Student: The target is a DUF7674 family protein from Proteiniphilum, with this sequence: MKPRLDQYFKRWIPEAYSYDITNKEIDKEVEDYKILHYLGWFCAKHFGELKASEILKMITSLYESEDLFIQNAIENEFLTVLTFNLGVDNLIEIIKTLPQDLQTVYIKVLLEITKEKKI

The starting minibinder is: MKIIKQILNQLKAAESKAINIFLTILEKLAKKGGISLIKLFSSDEEAIGKLGDDDQALLKLLYFAYDTMKELRKLIKEVEEEIEEEEA

Structure prediction before any mutation:
Amino acid sequence: MKPRLDQYFKRWIPEAYSYDITNKEIDKEVEDYKILHYLGWFCAKHFGELKASEILKMITSLYESEDLFIQNAIENEFLTVLTFNLGVDNLIEIIKTLPQDLQTVYIKVLLEITKEKKI
Amino acid sequence: MKIIKQILNQLKAAESKAINIFLTILEKLAKKGGISLIKLFSSDEEAIGKLGDDDQALLKLLYFAYDTMKELRKLIKEVEEEIEEEEA
Repeated sequence: MKPRLDQYFKRWIPEAYSYDITNKEIDKEVEDYKILHYLGWFCAKHFGELKASEILKMITSLYESEDLFIQNAIENEFLTVLTFNLGVDNLIEIIKTLPQDLQTVYIKVLLEITKEKKI
Repeated sequence: MKIIKQILNQLKAAESKAINIFLTILEKLAKKGGISLIKLFSSDEEAIGKLGDDDQALLKLLYFAYDTMKELRKLIKEVEEEIEEEEA
């Protein structure tokens, strides 16, 4: 069964779910991407705060669930937005707190994001 | 097997060293001022060419550490899958 992001985050970050609900045709996978995008921004803006730290732990647990869709969404949305909104010192600090296999994943995402920005 | 698990542990230790080298070099380059995260990772040849020789060498070492950790992670995953299959 695929993990449901709203079961993890809707109570903790209700403002991430404050989009226009009259658009009832939003694909669930598109919704998950939008939520992870917002969470990446939130964790960067509130870096060091308890709520942001708890979100990082939940993202780590979701990544370790080994659901391929969720792993790709975390890499493409959450980690990407986090990277663009943090300074280097804070990025290094976050990477050092991750389990070793996630440290390599985050570094890969970091480098791939910047290479996709054409020159 | 005991030997394959010892090799796995040595691969993980090597990956950890490569990650630490990567992060150490990244911190040094970020402290040089004027070098943004985008410039460090963009492969922009004009921006890279404006770096001093020492900084270009550090950037080359940064990418080497990254390639090393990426290859080690791939090998670690393959070895872990072999161990898991034999113990299943």

All structures and outcomes here are computed predictions, not measurements.

What happens with the binder swaps K12R, A30L and Y66K?

Tutor: The variant scores far below the start. The binder's Tyr66 originally lies against target Ile107, Lys108 and Leu111. Losing that ring may hurt, but without a reliable model of the new complex, no single swap can be blamed.

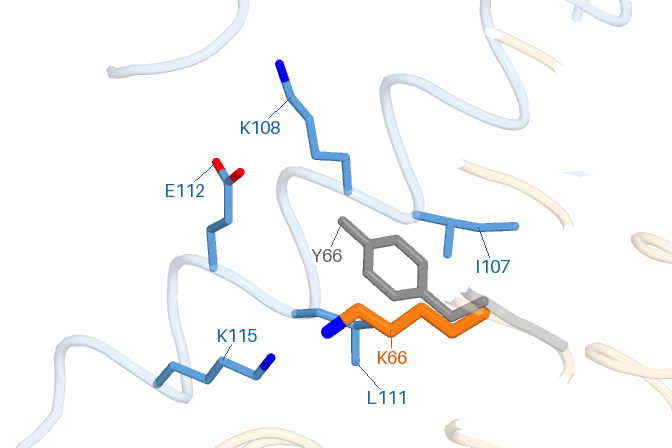
Y66K overlaid on the earlier pose, with the old side chain gray, the new one orange, and target residues including Ile107, Lys108 and Leu111 blue. Here and below, any dashes link polar atoms that lie close in one sampled model; the text goes by what most predictions agree on, which may be fewer bonds.

Student: What about F22W, L23M and L26K?

Tutor: A large predicted loss, with no dependable placement on the target. The original side chains cover target Ile92, Ile95, Lys96, Ile107 and Leu111. This mostly hydrophobic surface probably suits a charged lysine poorly, and tryptophan may be too bulky.

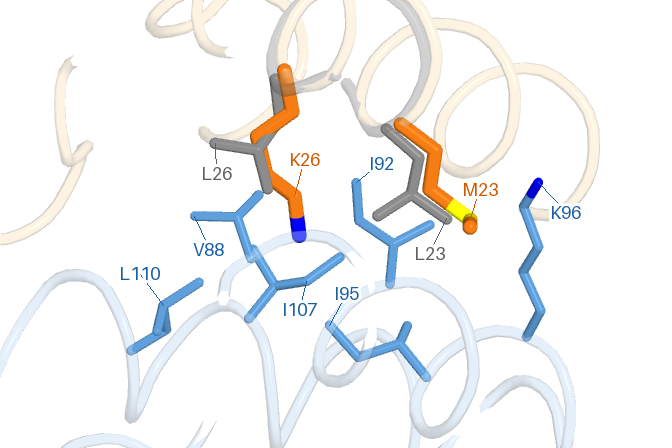
L23M and L26K on the earlier pose, near target Ile92, Ile95 and Lys96.

Student: And K12E, I19E and F22M?

Tutor: This ranks far worse than the start, and its binding mode is uncertain. Binder Ile19 and Phe22 originally rest on target Gln103, Ile107 and Leu111. Adding charge there while removing a ring plausibly spoils the fit.

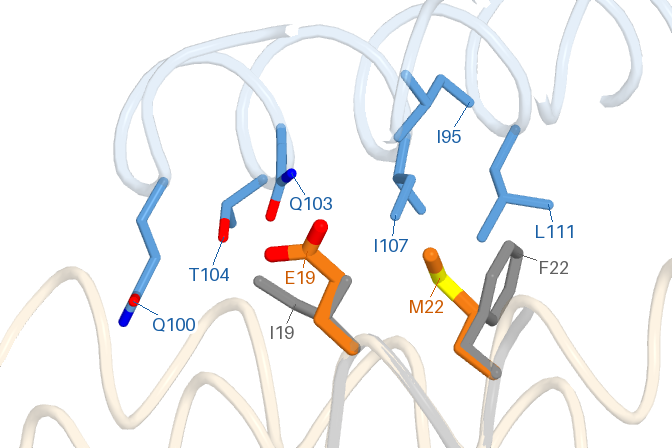
I19E and F22M on the earlier pose, near target Gln103, Ile107 and Leu111.

Student: How do K5Y, L23I and E80K fare?

Tutor: Predicted affinity increases, making this the best design so far, and all three carry forward. Binder Lys80 forms salt bridges with target Glu64 and Asp101, where glutamate had no lasting contact. Binder Ile23 touches target Ile95 and Lys96 as leucine did, and position 5 stays off the interface. The charge reversal seems the likeliest contributor, though it is not isolated.

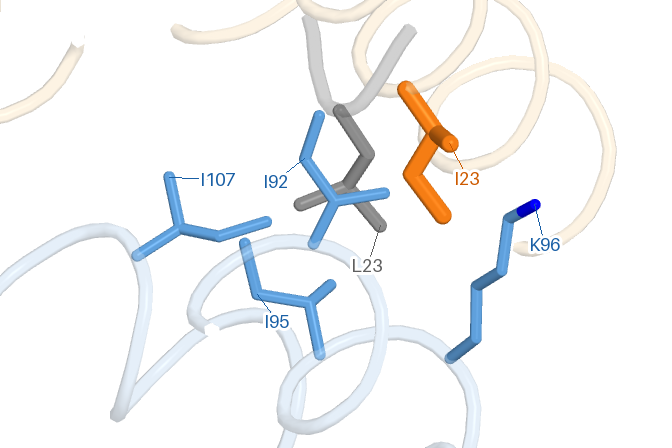
L23I beside target Ile92, Ile95 and Lys96.

Student: From there, what do F41Y, K70R and R73A do?

Tutor: The variant ranks worse. Binder Phe41 nestles against target Leu91, Leu110 and Leu111, whereas tyrosine makes no stable contact, perhaps because its hydroxyl resists burial. The other swaps lose salt bridges to target Glu112 and Asp101, and binder Arg70 sits near the target's similarly charged Lys108.

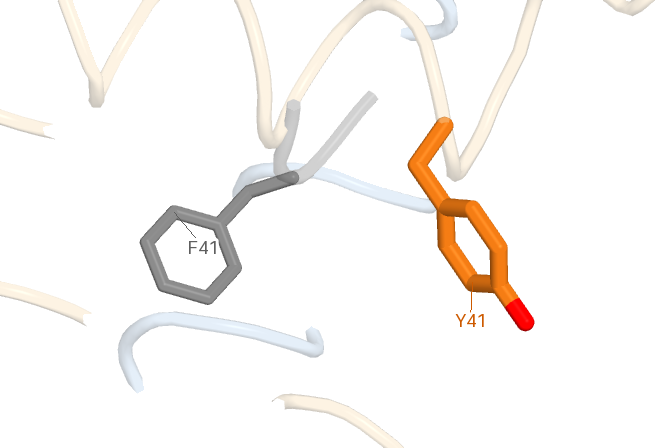
F41Y, with the old binder overlaid on the new pose.

Student: What about K12R, M69A and R73Y?

Tutor: It is expected to be a much weaker binder. The swaps remove binder Arg73's salt bridge to target Asp101 and shorten binder Met69, which touches target Thr104 and Ile107. No trustworthy pose emerges, so the contacts cannot explain the size of the drop.

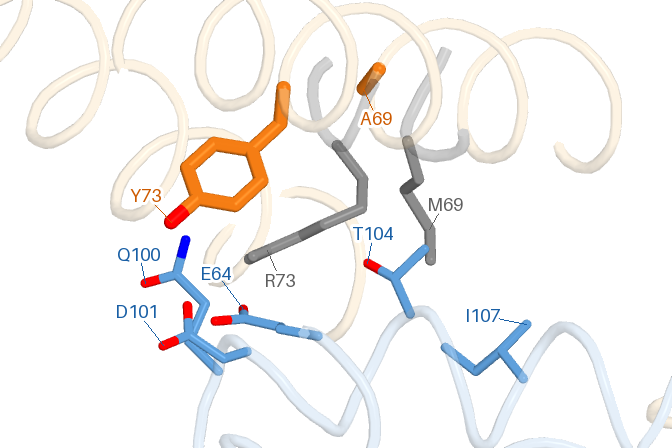
R73Y and M69A on the earlier pose, near target Asp101, Thr104 and Ile107.

Student: And K12R with S42A, K77R and E81R?

Tutor: A predicted gain, so all four are kept. Binder Arg12 retains a backbone hydrogen bond with target Gln100 and adds a salt bridge to Asp101. Binder Arg77 still pairs with target Glu66 and now reaches Glu64's backbone, while E81R turns a like-charge approach to Glu66 into a salt bridge. Binder position 42 remains marginal. Positive charge appears to suit this acidic patch.

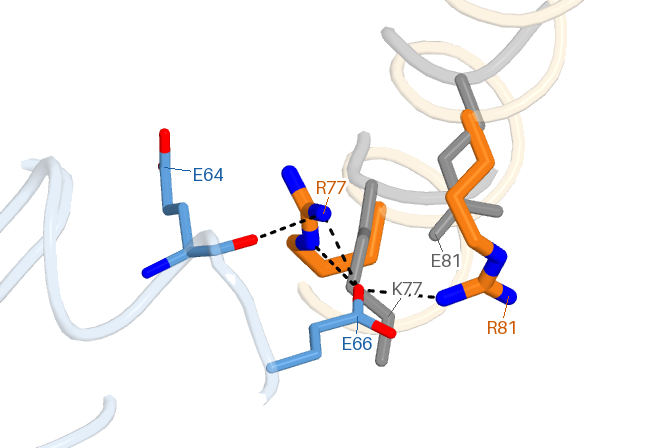
K77R and E81R with target Glu64 and Glu66.

Student: What comes of E27Y, A42E, Y66L and R73H?

Tutor: Predicted affinity decreases sharply, leaving no reliable pose. Binder Glu27 had paired with target Lys96, and binder Arg73 with target Glu64 and Asp101. Tyrosine and a mostly neutral histidine are unlikely to replace those bridges, and binder Tyr66's ring goes too.

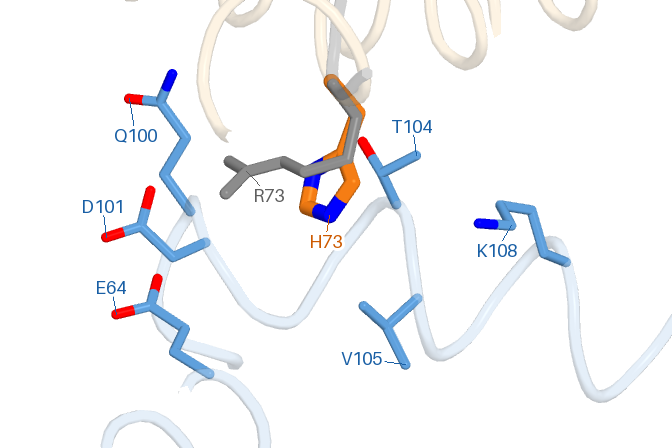
R73H with target Glu64, Asp101 and Thr104.

Student: How about A42Q, R73Y and K80Y?

Tutor: It ranks about the same, so the best design so far stands. Salt bridges from binder positions 73 and 80 disappear, but the new Tyr73 leans on target Thr104 and Val105, which may compensate. Binder Gln42 only grazes the target.

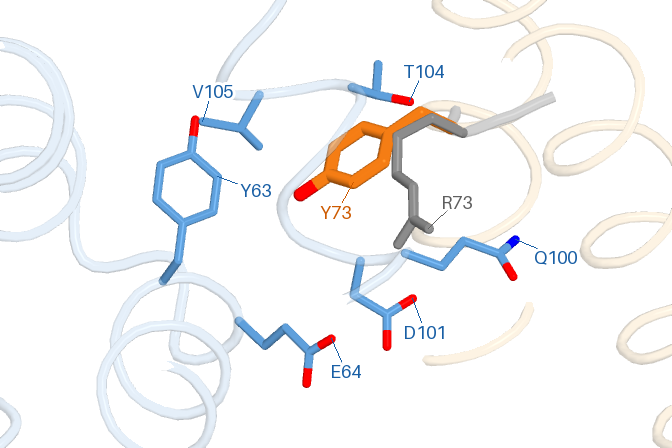
R73Y with target Asp101, Thr104 and Val105.

Student: And E15I, I19V, I38L and Y66L?

Tutor: That scores far below the best design so far, with its placement unresolved. Isoleucine cannot reproduce binder Glu15's hydrogen bonds to target Gln100 and Thr104. The other swaps reshape side chains touching target Gln103, Val88 and the Ile107 region, so several effects may add up.

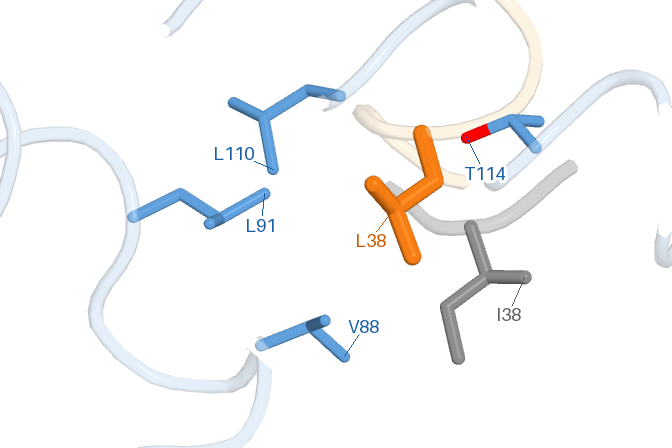
I38L with target Val88, Leu91, Leu110 and Thr114.

Student: What do R12N, E15L, E27I and R81K give?

Tutor: A large predicted loss. The new complex is too uncertain to read, but the first three swaps remove groups that bond with target Asp101, Gln100, Thr104 and Lys96. Those polar links may help position the binder's first helix.

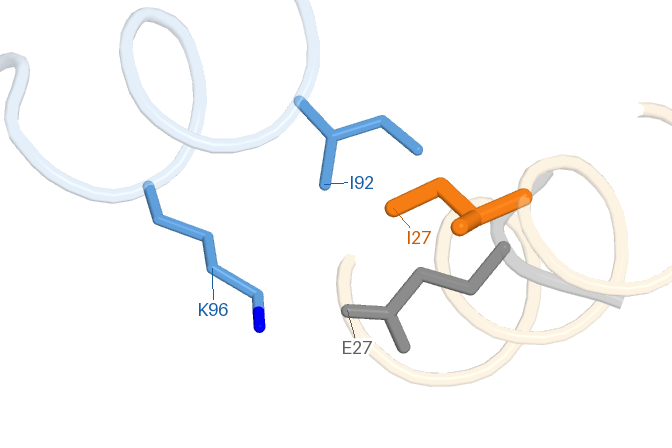
E27I on the earlier pose, near target Ile92 and Lys96.

Student: What about A30L, D44E and M69A?

Tutor: This scores above the best design so far and replaces it. Binder Leu30 reaches target Ile92, which alanine did not, plausibly extending the hydrophobic contact. Binder Ala69 gives up most of methionine's contact with target Thr104 and Ile107, and the binder's loop residue 44 stays clear. A30L and M69A each appeared in a losing variant, so a group's result need not apply to each member.

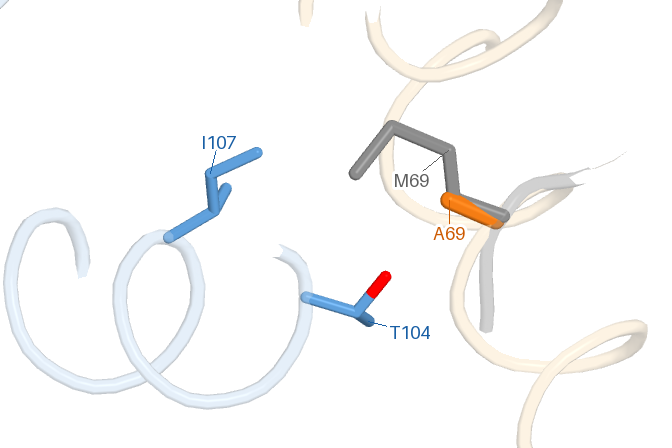
M69A with target Thr104 and Ile107.

Student: How do I38F, Y66K and R73Y fare?

Tutor: Predicted affinity decreases. Binder Lys66 keeps tyrosine's neighbours and adds a salt bridge to target Glu112, but binder Tyr73 loses the bridge to target Asp101, and Phe38 finds no steady partner. Binder Arg12 also loses some contact with target Gln100. The new bridge apparently cannot offset the rest.

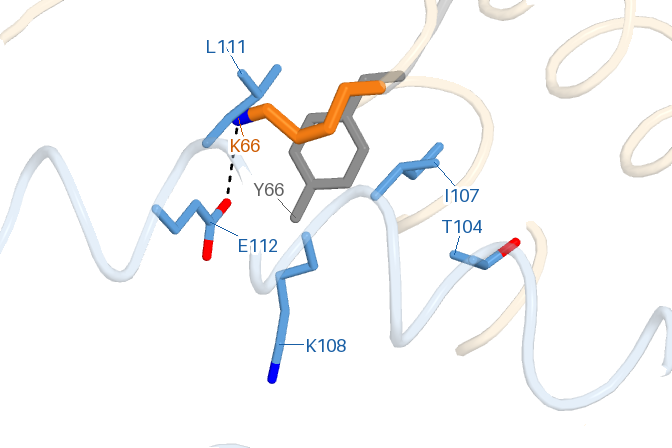
Y66K with target Ile107, Lys108, Leu111 and Glu112.

Student: And R12L, E15Y, S16T and K39V?

Tutor: The variant ranks far worse. Binder Tyr15 and Thr16 both hydrogen-bond to target Gln100, but R12L loses arginine's hold on target Gln100 and Asp101, and K39V loses a hydrogen bond to target Ile119's backbone. Those long, charged side chains may matter more than the new bonds.

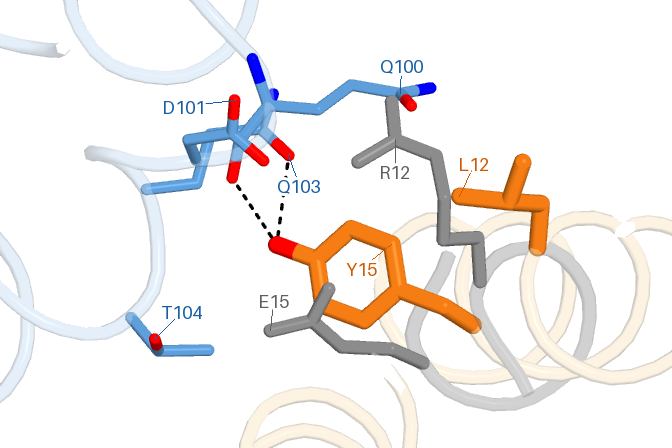
E15Y and R12L with target Gln100, Asp101, Gln103 and Thr104.

Student: What happens with I19A, I38A and R73E?

Tutor: A much weaker binder is expected, and no convincing pose appears. Alanine at binder position 19 probably leaves a gap over target Gln103 and Ile107, while glutamate at 73 would likely repel target Asp101, arginine's former partner.

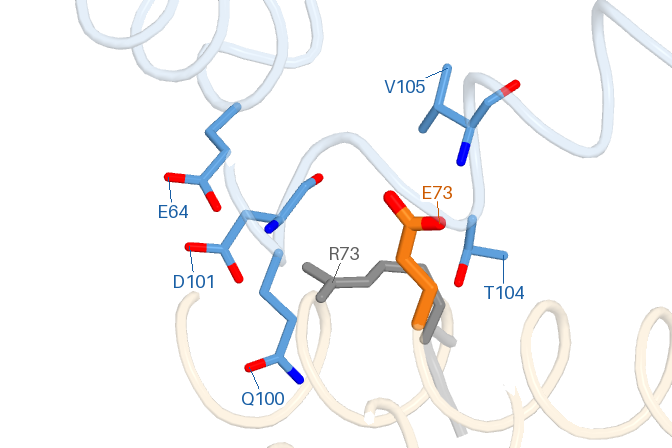
R73E on the earlier pose, near target Glu64, Asp101 and Thr104.

Student: And I19T, L30I, A42T and Y63L?

Tutor: It scores far below the best design so far. Binder Thr19 hydrogen-bonds to target Gln103 but no longer covers Ile107. The other swaps loosen or lose contact with target Ile92, Lys115 and Leu111, and binder Arg77's salt bridges vanish. The fit seems to erode in several places at once.

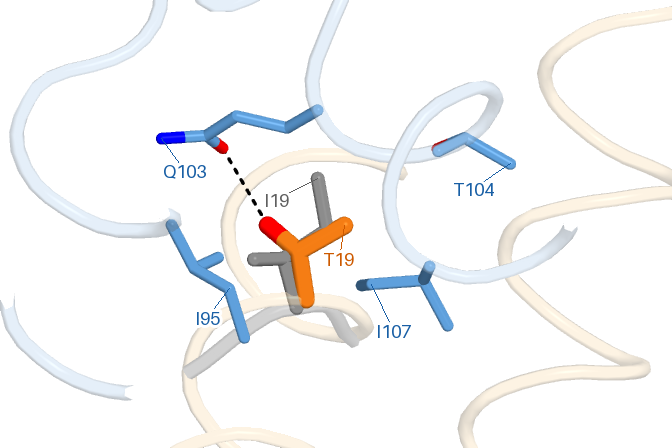
I19T with target Gln103 and Ile107.

Student: Which design is best overall?

Tutor: The one combining K5Y, K12R, L23I, A30L, S42A, D44E, M69A, K77R, E80K and E81R. It ranks far better than the start, with a confidently modelled interface.

Its sequence is: MKIIYQILNQLRAAESKAINIFITILEKLLKKGGISLIKLFASEEEAIGKLGDDDQALLKLLYFAYDTAKELRKLIREVKREIEEEEA

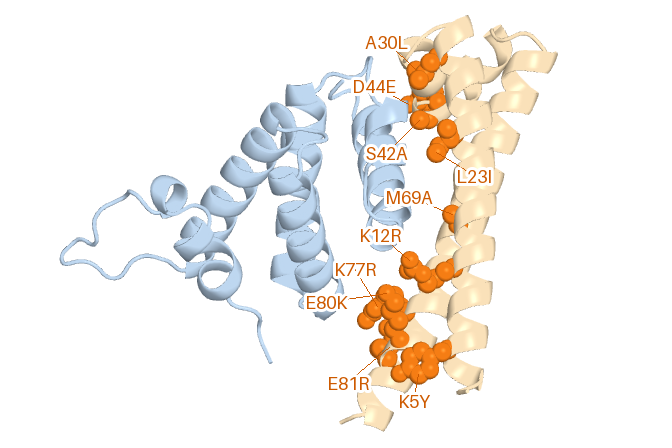
The final complex, with the target pale blue, the binder pale orange, and side chains that differ from the start as orange spheres.

Student: So what does this target want from a binder?

Tutor: The predictions favor a hydrophobic centre with polar anchors around it. Binder Ile19, Phe22, Ile23, Leu26 and Leu30 cover the target's Ile92, Ile95, Ile107 and Leu111, with the rings of binder Tyr63 and Tyr66 alongside. Binder Arg12 and Glu15 supply hydrogen bonds around target Gln100 and Thr104, and binder Lys39 reaches target Ile119. Positive side chains at binder positions 12, 73, 77, 80 and 81 complement target Glu64, Glu66 and Asp101, although one variant with tyrosines at 73 and 80 holds level.

Because the swaps come in groups, the warnings are inferences. The predictions disfavor small or polar residues at binder position 19, charge in the hydrophobic centre, losing the rings at 63 and 66, stripping the polar anchors, and adding negative charge opposite the acidic patch.